# Side-chain replacements in a minibinder for a DUF222 domain-containing protein

The starting design is an 85-residue minibinder that meets its target, a DUF222 domain-containing protein from Candidatus Rokubacteria bacterium, through two helices and the loop between them.

Target sequence: MQTWTSDLSSDLDRLGDEIAELSAHLDAATARLLDLIREFDAREGWATGFSSCAAWLTWRVGLDPGAARERVRVARALGGLPRIAEALARGEISYSKVRALTRVATPETEERLLALARSGTAEHVERVVRGWRRRPPRRGPGKHPTTHEPSPASVSG

Starting design: EEEEEEAEEAEVELLEEIFEKFARQIDDDDFSEEDLEEDARVLMLLVERMMESAKSEGSRRAMRRLLRRFRRLFFRRFGVPFVPA

A model of the two together, with the target as the first chain:
């Protein structure tokens, strides 16, 4: 029998499901946004008053300049990466992963890269479980503003 | 067999292309440094997934060399070691 904590666990499970569903919807909405940005940029809709599509986005939408430039870069790249674009449109991959993939993907490589990115879902679950089990501050060595930290054993898993 | 070896050589070539493309961008400062670092982490995790699926020991060794180069580039650029989550 589920224990006396099952009601709390069930409520948290539902909240978690709602978070995941909304997150997927936001990714799908981002795909639509990027489609709009790509068309707007291709038709030079910003040119009547701005030096670039990114400058218009900063002004009109409030994105900081770096974020605006990334949106434009990703929008342009997705025009040639239909498999990745559709996965984002269906909310099956997050915008952050899409941003990373568009730095290296080509029409020849996108399908393989997308398959690899989907397997990262299993790693995400493992990361959550690992983080819950303990919070060791073992990462203290991340502070070496001046000295090189050799990574001898190499972080190869 | 022979078909598996050809496929794995193609995977090594793909990984070399990914590394080359990203290495060209890692010094580009037009974008957020946090986004670039996060993207680098995502790409390195994908490379590790490629290595796990490799069947030939020769391909795995070649991929491991590329991964070491990528980790070195990451450390030089961001000042922290790559640690998979």
């Amino acid at each position: 029998m589920q224990t006396w904590t099952s009601d709390l666990s069930s409520d948290l499970d539902r909240l978690g499901d709602e978070i995941a569903e909304l997150s997927a919807h936001l990714d799908a909405a981002t795909a639509r946004l990027l489609d709009l940005i790509r068309e707007f940029d291709a038709r030079e809709g910003w040119a009547t008053g701005f030096s670039s599509c990114a400058a218009w986005l900063t002004w009109r939408v409030g994105l900081d300049p770096g974020a605006a430039r990334e949106r434009v870069r990703v929008a342009r790249a997705l025009g040639g990466l239909p498999r990745i674009a559709e996965a984002l449109a269906r909310g099956e991959i997050s915008y952050s992963k899409v941003r990373a993939l568009t730095r290296v993907a080509t029409p020849e490589t996108e399908e393989r890269l997308l398959a690899l990115a989907r397997s990262g879902t299993a790693e995400h679950v493992e990361r959550v479980v690992r983080g819950w089990r303990r919070r060791p501050p073992r990462r203290g060595p991340g502070k070496h503003p001046t000295t090189h930290e050799p990574s001898p054993a190499s972080v190869s898993g | 067999e022979e078909e598996e070896e050809e496929a794995e050589e193609a995977e090594v070539e793909l990984l070399e292309e990914i590394f080359e493309k990203f290495a060209r961008q890692i010094d580009d400062d037009d974008f957020s440094e946090e986004d670039l670092e996060e993207d680098a982490r995502v790409l390195m995790l994908l490379v590790e997934r490629m290595m796990e699926s490799a069947k030939s020991e020769g391909s795995r060794r070649a991929m491991r060399r590329l991964l070491r180069r990528f980790r070195r580039l990451f450390f030089r650029r961001f000042g922290v070691p790559f640690v998979p989550a």

All structures and binding effects here are computed rather than measured, and may be mistaken.

On the binder's first helix, E11 forms a salt bridge with target R112, and L14 lies against target T109 and R112. Binder I18 and K21 meet target V104, while Q25 hydrogen-bonds to the backbone of target R103. In the loop, the backbone of binder D30 hydrogen-bonds to target R69, and F31 rests against target R69, E70 and R73.

The second helix begins with an acidic stretch: binder D35, E38 and D39 pair with target R99, and D39 also with target R103. Farther along, binder V42, L43, L46 and M50 cover a nonpolar patch made of target A100, V104, L116 and A117. Each variant is built on the running best and compared with it.

## I18S/P81H

Predicted binding is far weaker with I18S/P81H. Binder I18 sits against target V104, whereas P81, in a loop, has no lasting target contact. The variant cannot be placed reliably on the target. Trading a branched hydrocarbon for a small polar serine plausibly costs nonpolar contact, but P81H may contribute too. The starting design remains the running best.

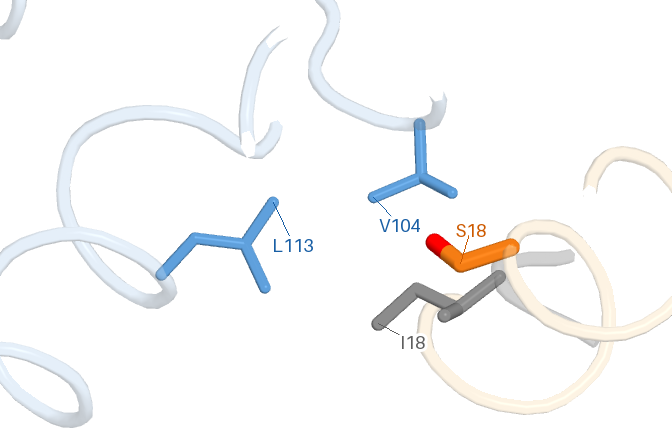
I18S near target V104 and L113, with the variant overlaid on the earlier pose, the old side chain in gray, the new one in orange and target residues in blue. Throughout, dashed lines are the polar contacts of just the one model drawn; the text goes by what most predictions agree on, which may be fewer bonds.

## D35L

D35L is computed to be unfavorable. Binder D35 forms a salt bridge with target R99 while lying near the like-charged target E70. Leucine touches both and removes the repulsion, but gives up the bridge. The binder also shifts, losing the D30 backbone hydrogen bond to target R69. The attraction to R99 seems to be worth more than relief from E70, and D35 stays.

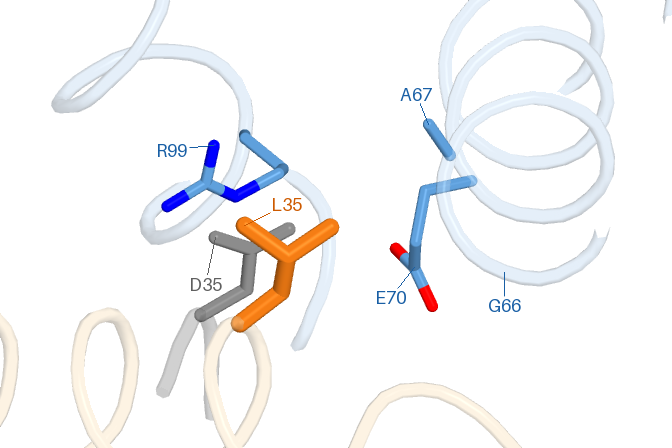
D35L with target E70 and R99.

## F31Y/A85V

F31Y/A85V ranks about level with the running best. Tyrosine keeps the loop's aromatic contact with target E70 and R73, though not R69. At the binder's C-terminus, A85 only grazes target R127 and R130, and valine finds no consistent partner. Either ring appears acceptable at position 31, and neither replacement is kept.

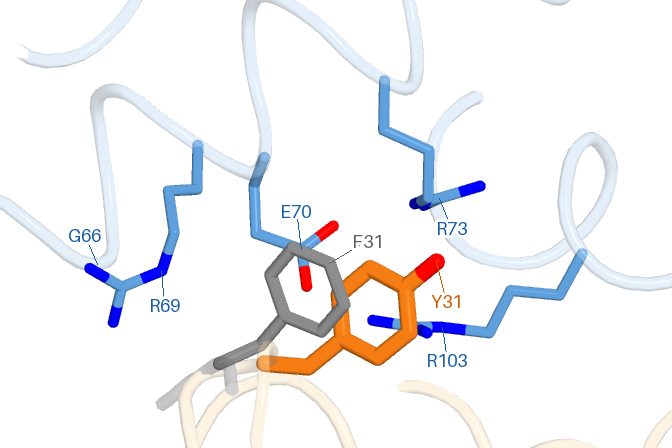
F31Y beside target R69, E70 and R73.

## R49L/V83L

The R49L/V83L variant is a much poorer predicted binder. Binder R49, on the second helix, only brushes target L116 and S119, and V83 has no regular target contact. No dependable placement emerges for the variant. Such faint contacts do not explain so large a loss, and the two effects cannot be separated. The pair is dropped.

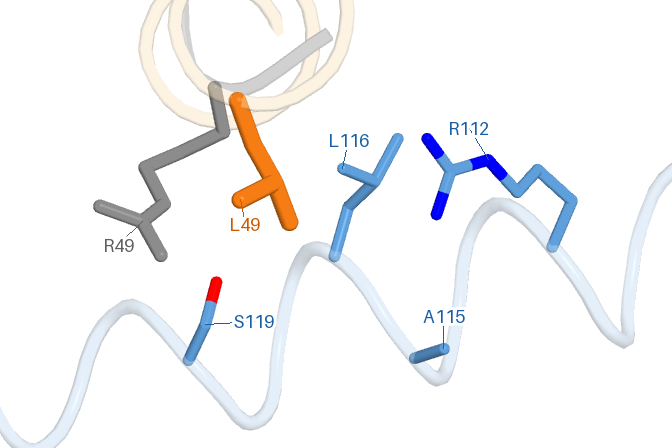
R49L near target L116 and S119, with the variant overlaid on the earlier pose.

## K21R/V42F

K21R/V42F outperforms the starting design in silico. On the first helix, R21 keeps lysine's contact with target V104 and adds a hydrogen bond to its backbone. On the second, V42 reaches only target A100, while phenylalanine spreads across target K97, A100, L101 and A117. Binder D35 also no longer sits close to target E70.

Small alanines can leave room for a ring, so fuller coverage of this patch is a plausible benefit, as is the new hydrogen bond. Neither replacement can take the credit alone, and both pass into the new running best.

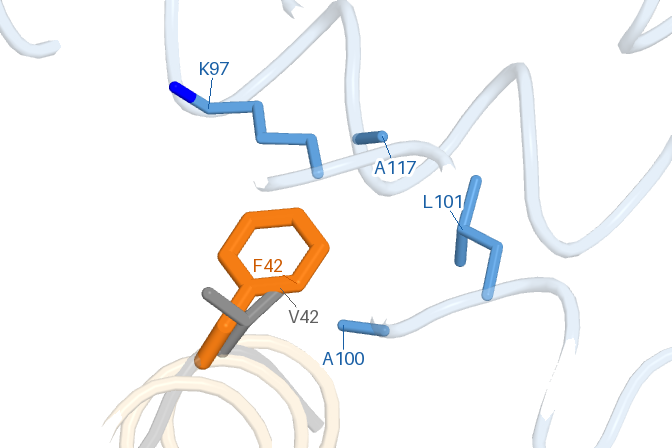
V42F among target K97, A100, L101 and A117.

## F22I/D35R

F22I/D35R ranks worse. Binder F22, on the first helix, touches target R103 in the running best, and isoleucine meets V104 instead. R35 puts a positive charge beside target R99, where aspartate makes a salt bridge. The binder moves: D30 loses its bond to target R69, F31 leaves target E70 and R73, and binder E33 approaches the like-charged E70. This fits the earlier result for D35L, although F22I may share responsibility. Neither is retained.

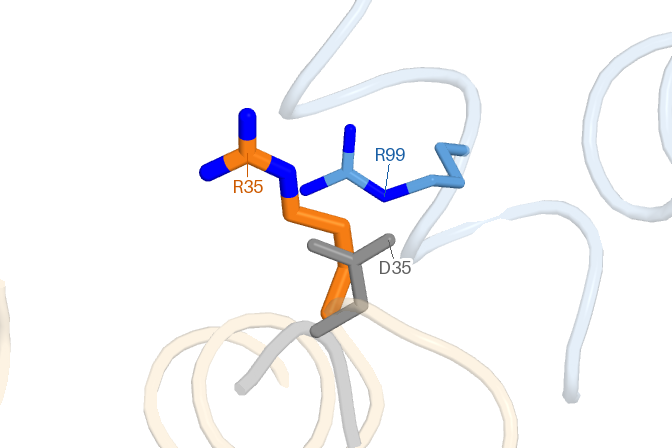
D35R beside target R99, with the old binder overlaid on the new pose.

## S53A

Predicted binding is essentially unchanged by S53A. Neither serine nor alanine makes steady target contact from this second-helix position, so the hydroxyl seems to matter little in this pose. Elsewhere, binder D35 again lies near target E70. Serine stays.

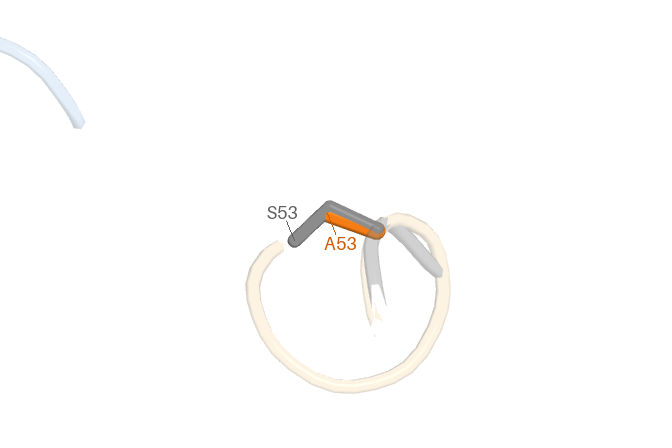
S53A, with no target residue near enough to be drawn.

## R49E

R49E is computed to be strongly unfavorable. In the running best, binder R49 hydrogen-bonds to the backbone of target L116 and lies against G120. With glutamate, the complex has no reliable predicted arrangement.

Arginine can donate hydrogen bonds to backbone carbonyls at the end of a helix, where the local electrostatics also suit a positive charge. Glutamate and the leucine tried earlier offer neither feature, which may account for both outcomes. This single replacement isolates the importance of R49, which is preserved.

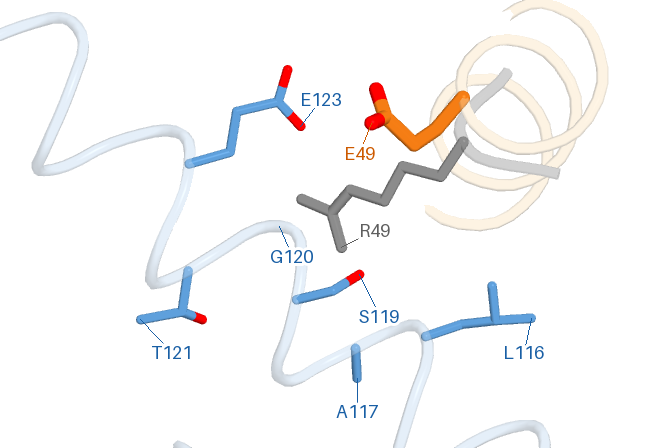
R49E near target L116, S119, G120 and E123, with the variant overlaid on the earlier pose.

## S32D

S32D makes no clear difference in silico. Binder S32, in the loop, skims target E70, and aspartate has similarly marginal contact with target G66, A67 and E70. The added charge is probably too loosely engaged to matter, and it is not adopted.

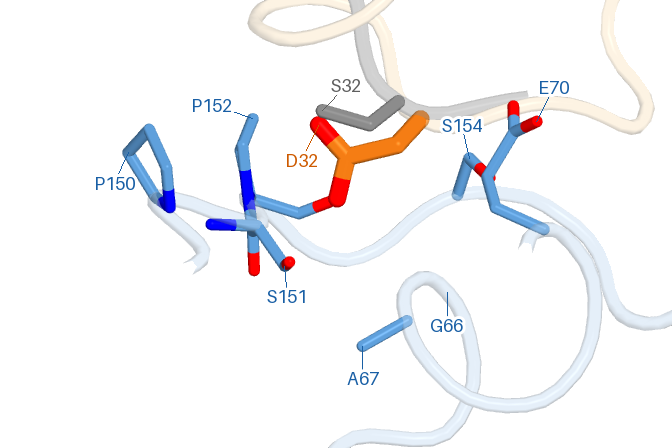
S32D near target G66, A67 and E70, with the old binder overlaid on the new pose.

## F42Q/L43W

With F42Q/L43W, predicted binding is much weaker. Glutamine gives up the ring's contacts with target K97, A100, L101 and A117, and only grazes H124. Tryptophan keeps leucine's contacts with target A100 and V104 and extends to L101 and L113. The binder shifts, and although some contacts form elsewhere, D39 loses its close fit against target R99 and R49 leaves target G120.

A polar residue over the nonpolar patch, excess bulk next door, or both could be responsible. The running best is unchanged.

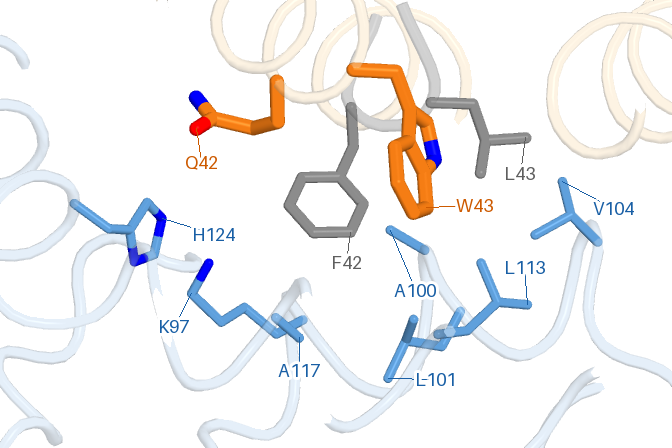
F42Q/L43W among target K97, A100, L101, V104, L113, A117 and H124.

## F42Y/E52R

F42Y/E52R is neither a better nor a poorer predicted binder. Tyrosine holds on to target K97 and A100 but loses L101 and A117. Farther along the second helix, binder E52 lies near the like-charged target E123, and arginine removes that repulsion without finding a partner. Binder D35 moves against target E70. Either ring seems workable at position 42, though opposing effects could be cancelling. The pair is left behind.

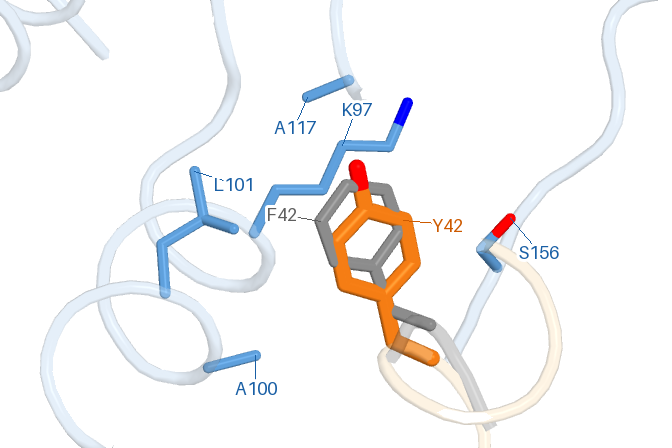
F42Y with target K97, A100, L101 and A117.

## E17V

The ranking stays about the same with E17V. Binder E17, on the first helix, scarcely reaches target T106, and valine makes only glancing contact with target V104 and T109. A nonpolar side chain probably gains little when so little of it meets the target. E17 remains.

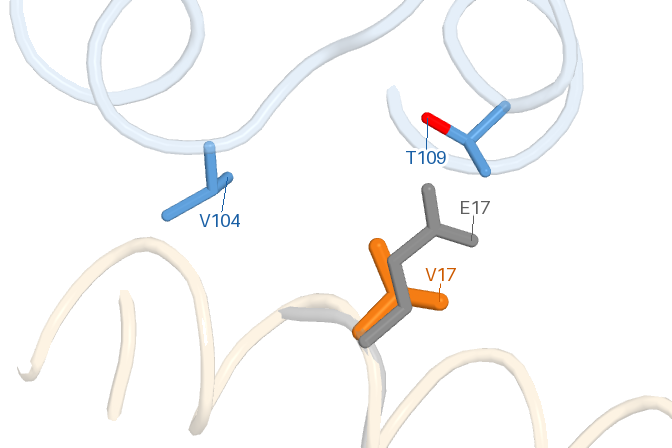
E17V near target V104 and T109, with the old binder overlaid on the new pose.

## D39H/E52K

D39H/E52K underperforms by a wide margin in silico. Binder D39 touches target A100 and forms salt bridges with both R99 and R103, a role that a mostly neutral histidine cannot fill. E52K reverses the charge near target E123. The variant's position on the target is uncertain.

Because a positive charge at position 52 is tolerated in F42Y/E52R, losing D39 is the likelier cause, though it is not tested alone. Both replacements are discarded.

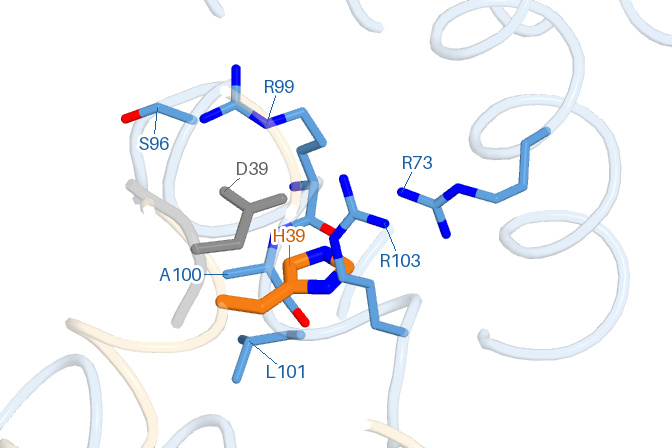
D39H near target R99, A100 and R103, with the variant overlaid on the earlier pose.

## E38D/L43F

E38D/L43F ranks far worse. Binder E38 forms a salt bridge with target R99, and L43 fits against target A100 and V104. The variant yields no trustworthy binding geometry. Aspartate keeps the charge but may be too short, while phenylalanine may crowd the interface. Both variants with an aromatic residue at position 43 fare badly, but each carries a second replacement, so crowding remains an inference. E38 and L43 stay.

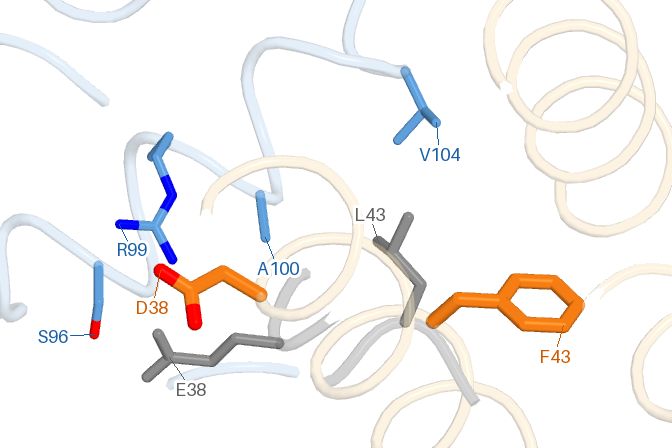
E38D/L43F near target R99, A100 and V104, with the variant overlaid on the earlier pose.

## E11L

Predicted binding is stronger with E11L. The first helix gives up its salt bridge to target R112, and leucine lies against target V129 and W132 instead. Binder E3 gains contact with target R133, and the S32 backbone hydrogen-bonds to target E70. In exchange, binder L14 leaves target R112, Q25 loses its hydrogen bond to target R103, F42 leaves target L101, and D35 is again near target E70.

An exposed salt bridge competes with water, so covering a valine and a tryptophan plausibly pays more. E11L joins K21R/V42F in the running best.

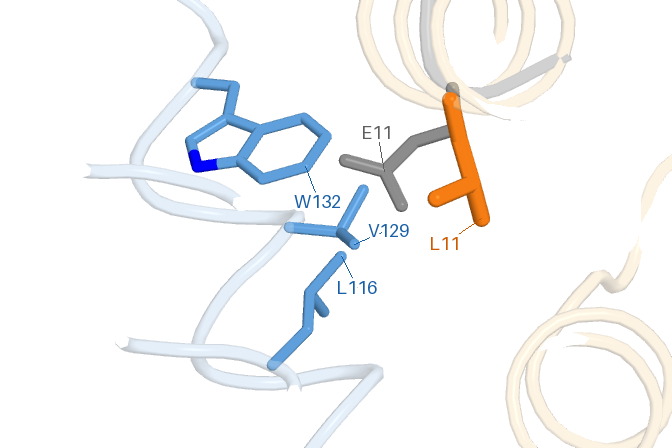
E11L with target L116, V129 and W132, with the old binder overlaid on the new pose.

## D29E

D29E is computed to be roughly neutral. Neither acid engages the target consistently from this loop position. Binder A10 gains contact with target W132 and Q25 regains its hydrogen bond to target R103, without a clear benefit. D29 is kept.

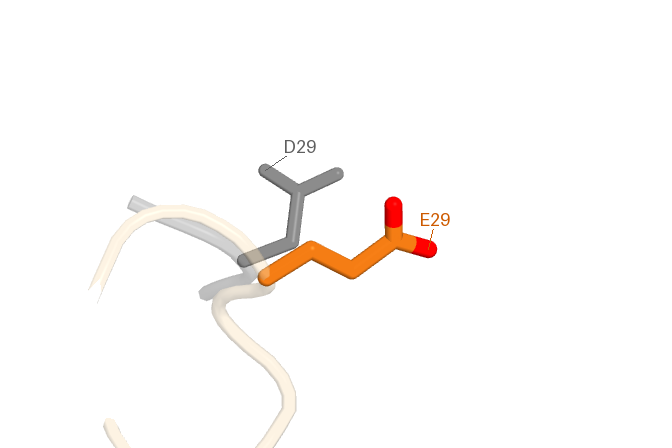
D29E, with no target residue within drawing range.

## L36Y

The L36Y variant is a poorer predicted binder. Leucine and tyrosine both rest against target R103 from the early part of the second helix, so the contacts do not explain the loss. The larger ring may simply fit less well, and leucine stays.

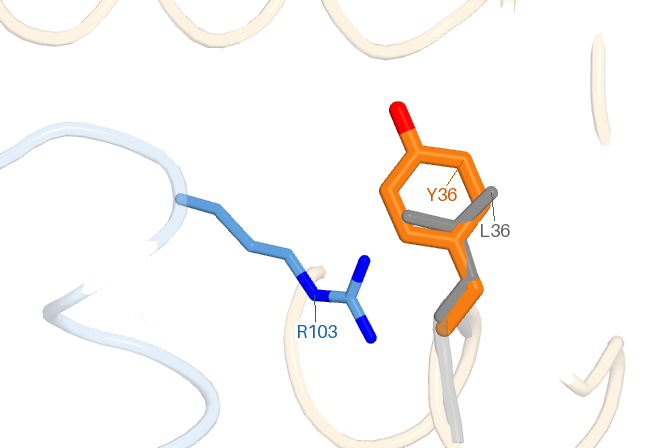
L36Y beside target R103.

## L11F

L11F underperforms in silico. Phenylalanine touches target V129 and W132 just as leucine does, but other contacts disappear: binder E3 with target R133, L46 with target A117, and R49 with target T121. The bulkier, flatter side chain may disturb how both helices sit. Leucine is retained.

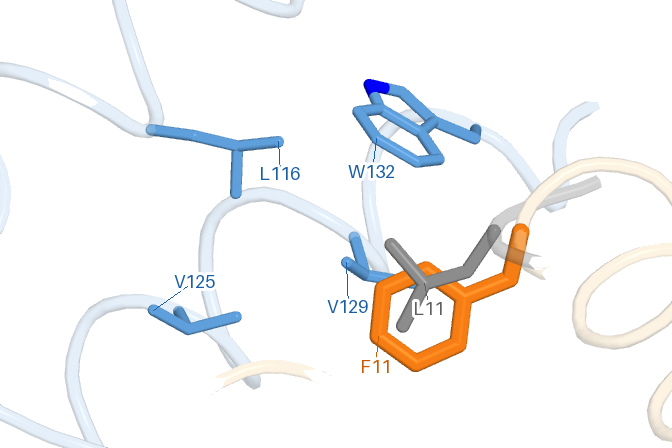
L11F among target L116, V125, V129 and W132.

## The final design

The best design overall carries E11L/K21R/V42F. It ranks far better than the start, and its interface is predicted with confidence.

Final design: EEEEEEAEEALVELLEEIFERFARQIDDDDFSEEDLEEDARFLMLLVERMMESAKSEGSRRAMRRLLRRFRRLFFRRFGVPFVPA

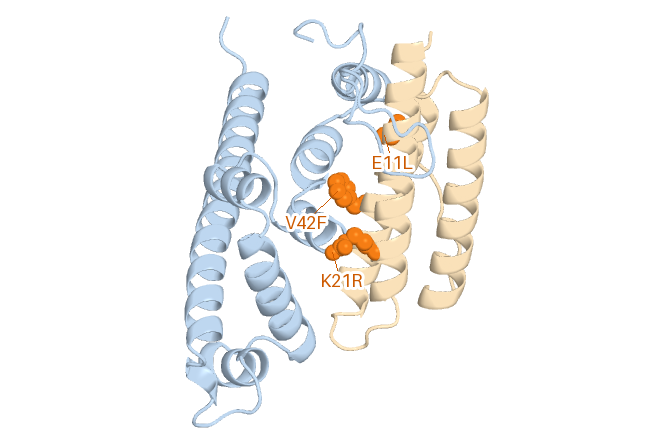
The final complex, with the target in pale blue, the binder in pale orange and the side chains that differ from the start as orange spheres.

## What this target wants from a binder

The predictions favor well-fitted nonpolar side chains along both binder helices. Position 11 does best with leucine against target V129 and W132, ahead of glutamate or phenylalanine. Binder L14, I18, L43, L46 and M50 cover target T109, L113, V104, A117 and L116. An aromatic ring suits position 42, over target K97, A100 and A117, though its gain is seen only together with R21, which bonds to the backbone of target V104.

They also favor acids at binder positions 35, 38 and 39, facing target R99 and R103, even with target E70 nearby. Arginine is preferred at position 49, where it bonds to the target backbone at L116 or, in the final design, S119.

The clearest things to avoid, each computed to be unfavorable alone, are glutamate at 49, leucine at 35, tyrosine at 36 and phenylalanine at 11. Paired replacements also caution against polar residues at 18 or 42, aromatic bulk at 43, a shorter acid at 38 and loss of the charge at 39. The replacements tried at peripheral positions 17, 29, 32 and 53 leave predicted binding about the same.